A nanobody against an archaeal ArsR family regulator

The target is an ArsR family transcriptional regulator from Candidatus Woesearchaeota archaeon.

Target sequence: MINMNFHDEKTLFRTLFGDTPKIRVLEYLLEGRELDHSIGDIAEGAGINRVTLFRMWNEMGKAQIITHTRDIGNAKLYKLNVNNSYVKILVDLFDRIINVDFQEEKLKKKVLVQ

Starting nanobody, numbered sequentially along the chain: QVKLQESGGGLVQPGESLTLSCAVSVRISYFLYMGWYRQAPGKQREMVASIHPRGRIYYLDSVKGRFTVSRDNTKNTVKLQMNSLKPEDTAIYYCNAYFYSGDGSESYWGQGTQVTVSS

Here is the predicted structure of the unmutated complex.
């Protein structure tokens, strides 16, 4: 039995859209949108293996969801393409979802203390 | 009025450590994201580290393993532990807090603290 509940605490984002490799990768890229990342970092951060990530990577590049930023040695770095109109909608949707969950948790704590 | 105040900067030798601290005038649990940015002379400001909901943390690749960001909700502070400092880490370091209101977002910035690593 490998680790349970580790990368894997279910987020509202994953609950709403499904807990699939693609959704985990999107979540990682959305959360880390201010930084670029190697393929290895994305796979590790999303909690998926590199083979699974490679299968989706071409499609994400063709859809202009990700963009290459720079190379460090033999590693290529990528980030979420926040200049893409579809990606801007995803960023706003993601932040709205996370904020709703965040505010509801705070409200629940307030009520329980009363 | 949200106010962020950085402290802990200074002049150090390569390989030394510094701890930056950011005091926040409101509960830091209100912010969706918090973190640190830096800006060297003549360069664009870049994210160094950020703390996200459920404790997820992101680091700039060049500082991974050397820098550690943390927060203390009881003291309303965010800290950046910087180990094994290098001349290329020389910059003004800014504390940042990101608030999302549903209709828009706001970023709050401190005034910055200078970190200088001599060569």
């Amino acid at each position: 039995m490998i680790n349970m509940n580790f990368h894997d605490e279910k987020t509202l984002f994953r609950t709403l859209f499904g807990d699939t490799p693609k959704i985990r990768v999107l979540e990682y890229l959305l959360e880390g949108r201010e930084l670029d990342h190697s393929i290895g970092d994305i796979a590790e951060g999303a909690g998926i293996n590199r083979v699974t990530l490679f299968r989706m990577w071409n499609e994400m590049g063709k859809a202009q969801i990700i963009t290459h930023t720079r190379d460090i040695g033999n590693a290529k770095l990528y980030k979420l393409n926040v200049n893409n109109s579809y990606v801007k909608i995803l960023v706003d949707l993601f932040d709205r979802i996370i904020n709703v969950d965040f505010q509801e948790e705070k409200l629940k704590k307030k009520v329980l203390v009363q | 009025q949200v106010k962020l105040q950085e402290s802990g900067g200074g002049l150090v030798q390569p390989g030394e450590s510094l701890t930056l601290s950011c005091a926040v005038s409101v509960r830091i649990s209100y912010f969706l994201y918090m973190g640190w940015y830096r800006q060297a002379p003549g360069k664009q400001r870049e994210m160094v580290a950020s703390i996200h909901p459920r404790g997820r943390i992101y680091y700039l690749d060049s500082v991974k393993g050397r820098f550690t960001v943390s927060r203390d909700n009881t003291k309303n502070t965010v800290k950046l532990q910087m180990n094994s400092l290098k001349p290329e880490d020389t910059a003004i370091y800014y504390c940042n807090a990101y608030f999302y209101s549903g209709d828009g977002s706001e970023s709050y910035w401190g005034q910055g603290t200078q970190v200088t690593v001599s060569s």

Every structure and every verdict on binding here comes from prediction, not measurement.

The first round makes the edit R56Y in the nanobody's CDR2. Per the model, it probably lowers affinity for the target sharply. The binder's Arg56 packs against the target's Glu31 and forms a salt bridge with it, despite lying near the target's positively charged Arg14. Tyrosine cannot supply that charge pairing, and the variant has no reliable predicted binding mode. The starting design remains the current lead.

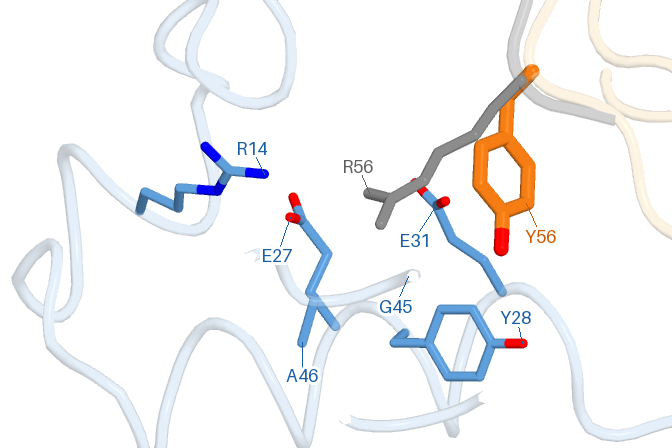
R56Y overlaid on the earlier pose near target Arg14, Glu27 and Glu31, with the old side chain gray, the new one orange and target residues blue. The close-ups each come from a single predicted structure, whose polar contacts are dashed; some don't hold up in repeat predictions, and the text doesn't count them.

The next CDR2 edit, Y59I, is expected to weaken the complex greatly, and it is set aside. The binder's Tyr59 only grazes the target's Leu35, yet with isoleucine the model cannot place the nanobody with confidence. So faint a contact does not explain the loss.

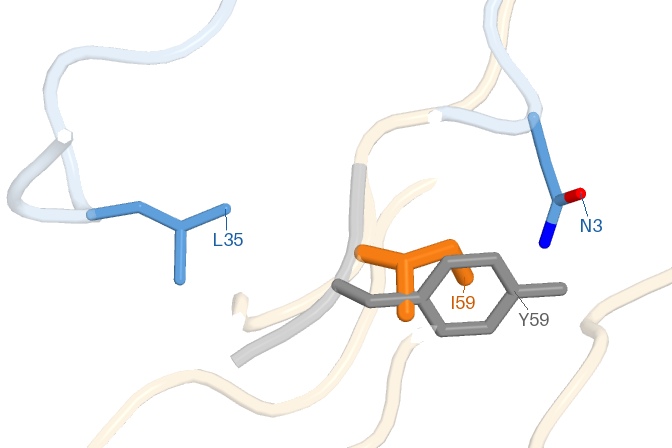
Y59I with target Asn3 and Leu35.

Introducing Y100D in CDR3 is predicted to lower binding steeply. The binder's Tyr100 hydrogen-bonds to the target's Asp92 and Arg96 and rests against Asp95, Arg96 and Asn99. Aspartate offers much less packing surface and would bring a negative charge toward two target aspartates, which may be why no convincing complex emerges. Tyr100 stays.

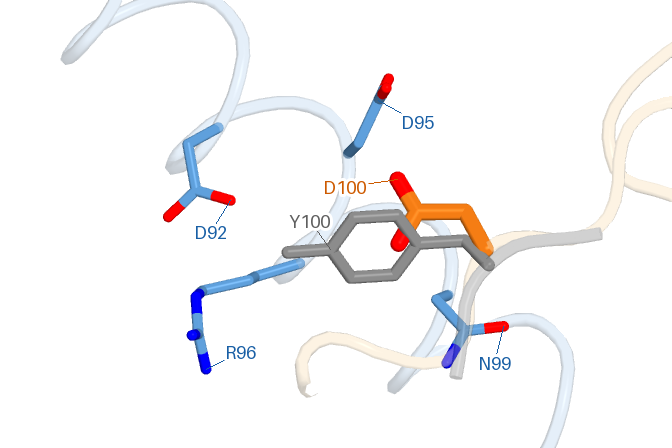
Y100D overlaid on the earlier pose beside target Asp92, Asp95, Arg96 and Asn99.

According to the model, F31Y in CDR1 probably reduces affinity by a wide margin. The binder's Phe31 makes only glancing contact with the target's Phe102, and the edit adds just a hydroxyl group, yet the predicted docking becomes uncertain. The contacts offer no clear reason, and phenylalanine is retained.

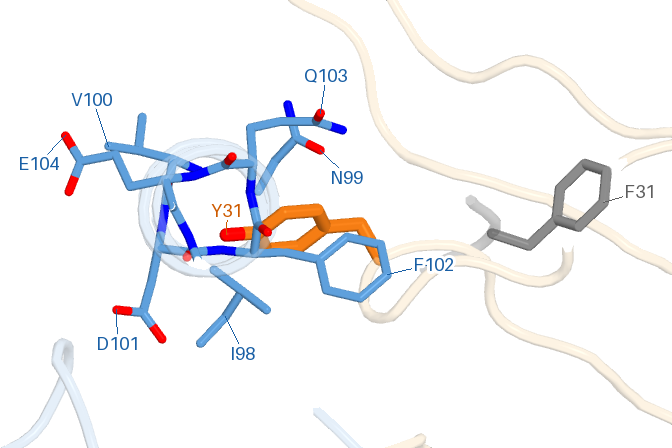
F31Y overlaid on the earlier pose beside the target stretch from Ile98 to Glu105, including Phe102.

Back in CDR2, R56L is expected to leave the complex much weaker. Leucine keeps some of arginine's hydrocarbon character but has no way to pair with the target's Glu31. The model finds no dependable arrangement for the two proteins, suggesting that nonpolar packing alone is insufficient here. The edit is dropped.

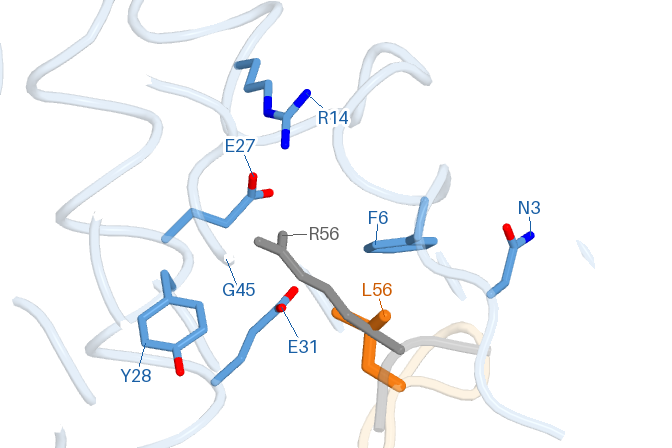
R56L with target Arg14, Glu27, Tyr28 and Glu31.

Introducing R56Q is predicted to cut binding severely. Glutamine can donate hydrogen bonds, but it is neutral and shorter than arginine, and its placement on the target is again unresolved. Aromatic, aliphatic and polar replacements all fare alike, so the likeliest shared cause is loss of the salt bridge to the target's Glu31. Arg56 stays in the current lead.

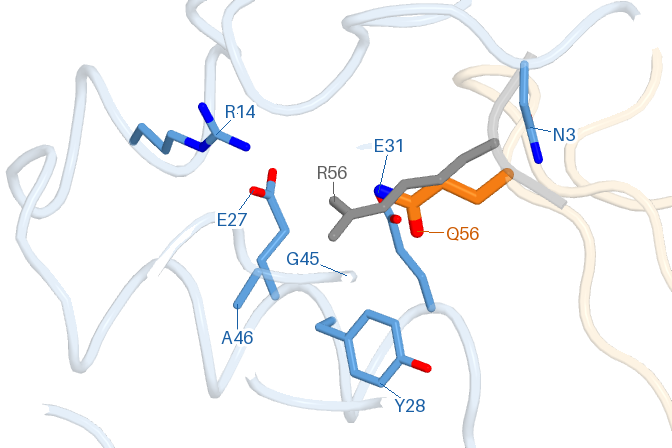
R56Q with target Arg14, Glu27, Tyr28 and Glu31.

Per the model, Y30N in CDR1 probably boosts affinity. The binder's Tyr30 merely brushes the target's Phe102, whereas Asn30 forms a hydrogen bond with the target's Lys106. The nearby binder residue Leu32 stops packing on target Asp95. A compact amide with a definite polar partner seems to serve better than a large ring with little to rest on. The Y30N variant becomes the current lead.

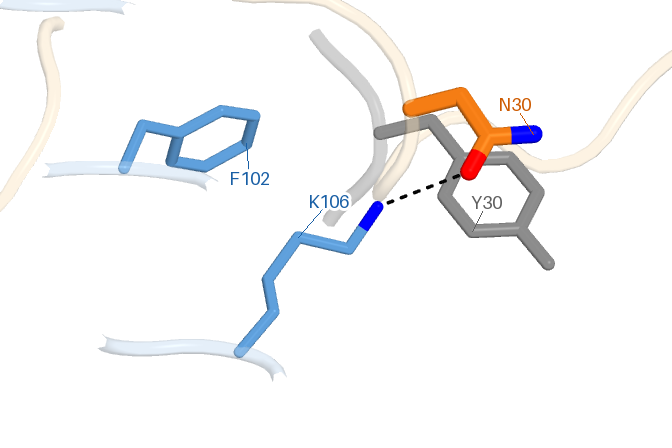
Y30N with target Phe102 and Lys106.

The CDR1 edit Y33H is expected to weaken the complex considerably. The binder's Tyr33 packs on the target's Asp95 and hydrogen-bonds to it, while the histidine variant yields no trustworthy pose. The shorter, usually neutral ring may give up that interaction without gaining another. The current lead is unchanged.

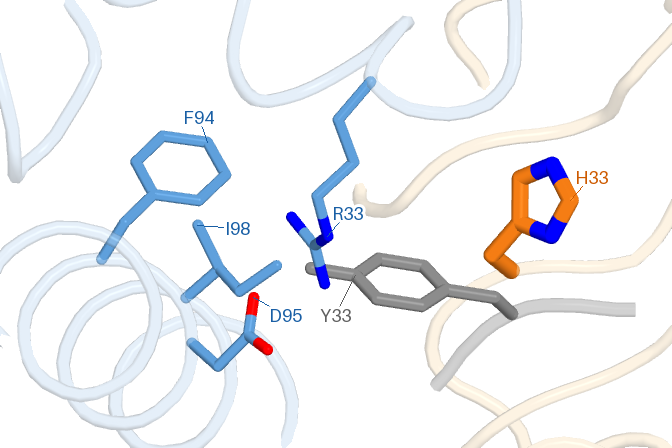
Y33H with target Arg33, Phe94, Asp95 and Ile98.

Introducing L32R, one position earlier, is predicted to lower binding drastically. The binder's Leu32 lies against the target's Ile98 and Phe102, a hydrophobic patch on a helix. Arginine would put a charged, strongly hydrated group on that surface, a plausible reason why the model settles on no clear binding mode. Leucine is kept.

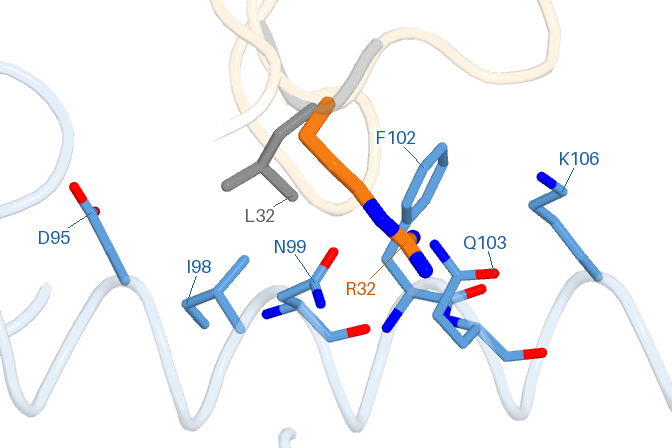
L32R overlaid on the earlier pose near target Asp95, Ile98, Asn99 and Phe102.

In the model, Y98R in CDR3 probably lowers affinity. The binder's Tyr98 hydrogen-bonds to the target's Asp95, but Arg98 loses that bond and sits close to the target's Arg33, where the like charges presumably repel. Elsewhere, binder Tyr100 loses its hydrogen bond to target Asp92, while binder Tyr58 gains one to the backbone of target Tyr28. The edit is not carried forward.

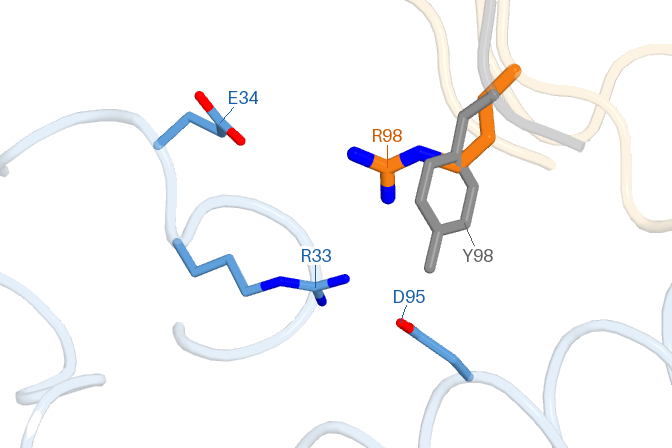
Y98R with target Arg33, Glu34 and Asp95.

The CDR3 edit Y100H is expected to weaken the complex. His100 still packs on the target's Asp95 and Arg96, but it lacks tyrosine's hydrogen bonds to Asp92 and Arg96 and its contacts with Asn99. The binder's Arg54 also loses its packing and salt bridge with target Glu105. A smaller ring apparently preserves part of what aspartate could not, though not enough to displace Tyr100.

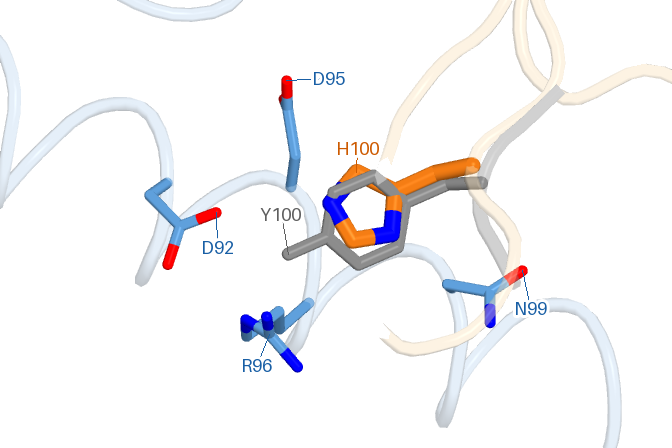
Y100H with target Asp92, Asp95, Arg96 and Asn99.

Introducing Y33K in CDR1 is predicted to raise binding substantially. Where Tyr33 contacts the target's Asp95, Lys33 forms a salt bridge with the target's Glu34. In the binder's framework, Tyr37 gains a hydrogen bond to that same glutamate, and Asp61 comes to rest on target Leu77. Meanwhile, binder Tyr98 and Tyr100 lose their hydrogen bonds to target Asp95 and Asp92, respectively.

The pairing around Glu34 appears to outweigh these losses. Lysine's reach and dependable positive charge may explain why it can switch partners where histidine does not. This variant, carrying Y30N and Y33K, becomes the current lead.

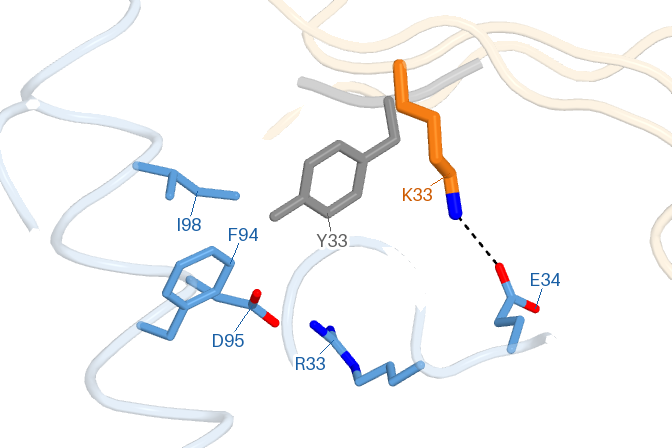
Y33K with target Arg33, Glu34 and Asp95.

Per the model, H52G in CDR2 probably lowers affinity. The binder's His52 packs on the target's Glu31, and glycine makes no lasting contact in its place. Binder Pro53 also stops packing on target Phe102, as does binder Arg56 on target Glu31. The histidine ring may therefore help position the surrounding loop, and it is retained.

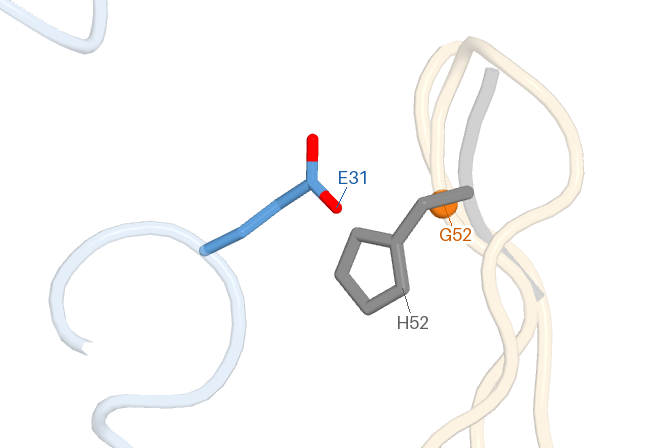
H52G with target Glu31.

The CDR2 edit Y58W is expected to leave the strength of the complex about unchanged. Trp58 keeps tyrosine's packing on the target's Tyr28, Glu31 and Gly32 and a hydrogen bond to Glu31. It extends onto target Phe6, Leu35 and His37 but gives up the bond to the Tyr28 backbone.

Elsewhere, the backbone of binder Ile57 bonds to target Asn3, and binder Tyr98 regains target Asp95. However, binder Asp61 leaves target Ile72 and Leu77, binder Lys64 loses its salt bridge to target Asp41, and binder Lys33 approaches the like-charged target Arg33. Gains and losses seem to cancel, and the current lead keeps Tyr58.

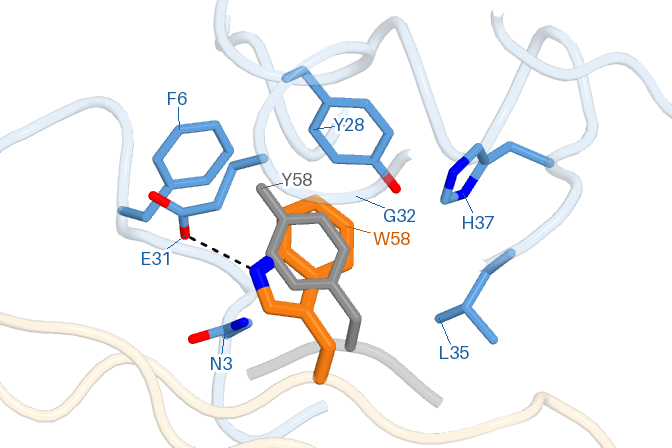
Y58W with target Phe6, Tyr28, Glu31, Gly32, Leu35 and His37.

Introducing Y59R in CDR2 is predicted to lower binding. Arginine, like tyrosine, scarcely reaches the target's Leu35, but binder Arg56 no longer packs on target Glu31, and binder Asp61 slips off target Leu77. Together with the isoleucine result, this suggests an indirect role for Tyr59, perhaps in supporting the binder's local shape. It stays.

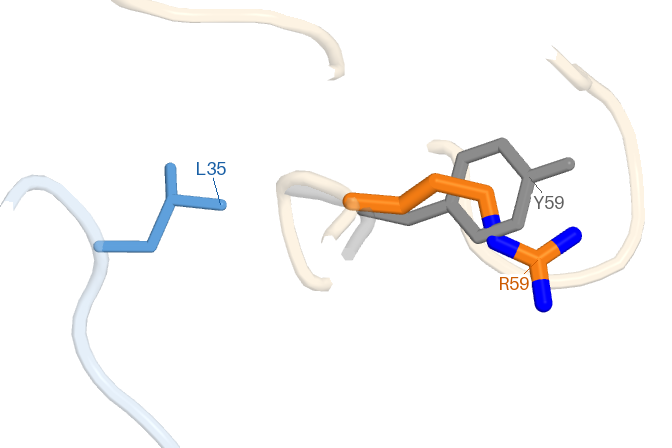
Y59R with target Leu35.

According to the model, H52K in CDR2 probably reduces affinity markedly. Although lysine might seem a natural partner for the target's Glu31, it makes only marginal contact where histidine packs against it. As with glycine, losing the ring's fit is a plausible cause, though the contacts do not explain why the penalty is larger. His52 is kept.

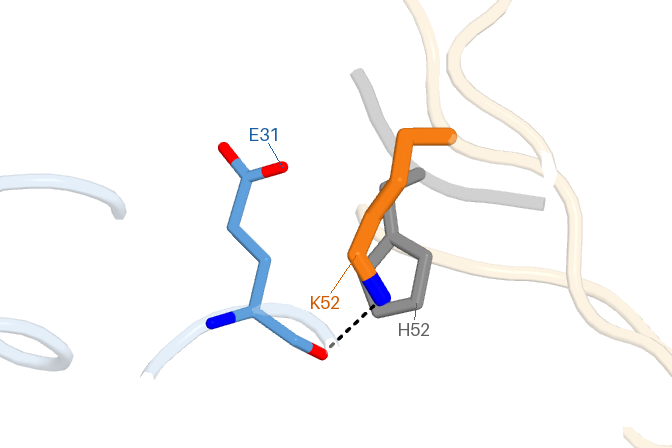
H52K with target Glu31.

The best design overall carries Y30N and Y33K. It is predicted to bind far better than the starting nanobody, and its interface is modelled with confidence.

Final sequence: QVKLQESGGGLVQPGESLTLSCAVSVRISNFLKMGWYRQAPGKQREMVASIHPRGRIYYLDSVKGRFTVSRDNTKNTVKLQMNSLKPEDTAIYYCNAYFYSGDGSESYWGQGTQVTVSS

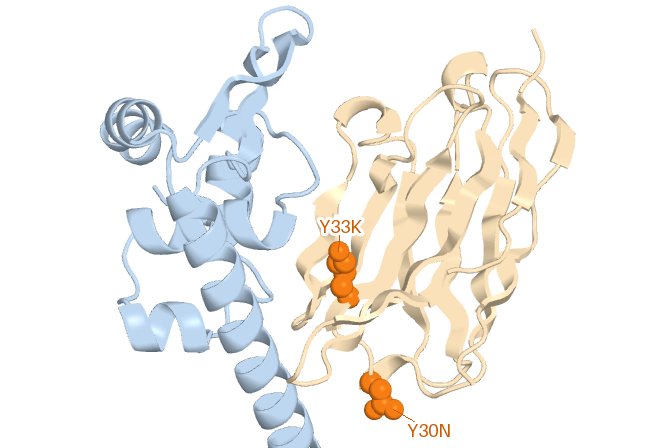
The whole final complex, with the target pale blue, the binder pale orange and the side chains changed by Y30N and Y33K as orange spheres.

Against this target, the predictions favor positive side chains that can reach specific acidic partners. The binder's Lys33 pairs with the target's Glu34, supported by a hydrogen bond from binder Tyr37, and binder Arg56 pairs with target Glu27 and Glu31. Two positions left unedited follow the same pattern: binder Arg54 bridges to target Glu9, Asp101 and Glu105, and binder Lys64 to target Asp41.

Around these charges, the predictions favor well-fitted packing. The binder needs a hydrophobic residue such as Leu32 against the target's Ile98 and Phe102, a histidine at 52 against Glu31, and an aromatic ring at 58 across Tyr28, Glu31 and Gly32, where tyrosine and tryptophan do about equally well. Binder Met47 and Leu60 cover target Leu35, and a small polar residue at binder position 30 suits target Lys106. Tyrosine is preferred at 98 and 100, although both were tested before Y33K reduced their contacts.

The predictions argue against neutralizing position 56, putting histidine at 33, or shrinking position 100, especially to an acid. They also disfavor adding positive charge indiscriminately, whether on the hydrophobic patch facing position 32, beside the target's Arg33 at position 98, or in place of His52. The binder's Phe31 and Tyr59 are best left alone, since every replacement tried is predicted to weaken binding even though they hardly touch the target.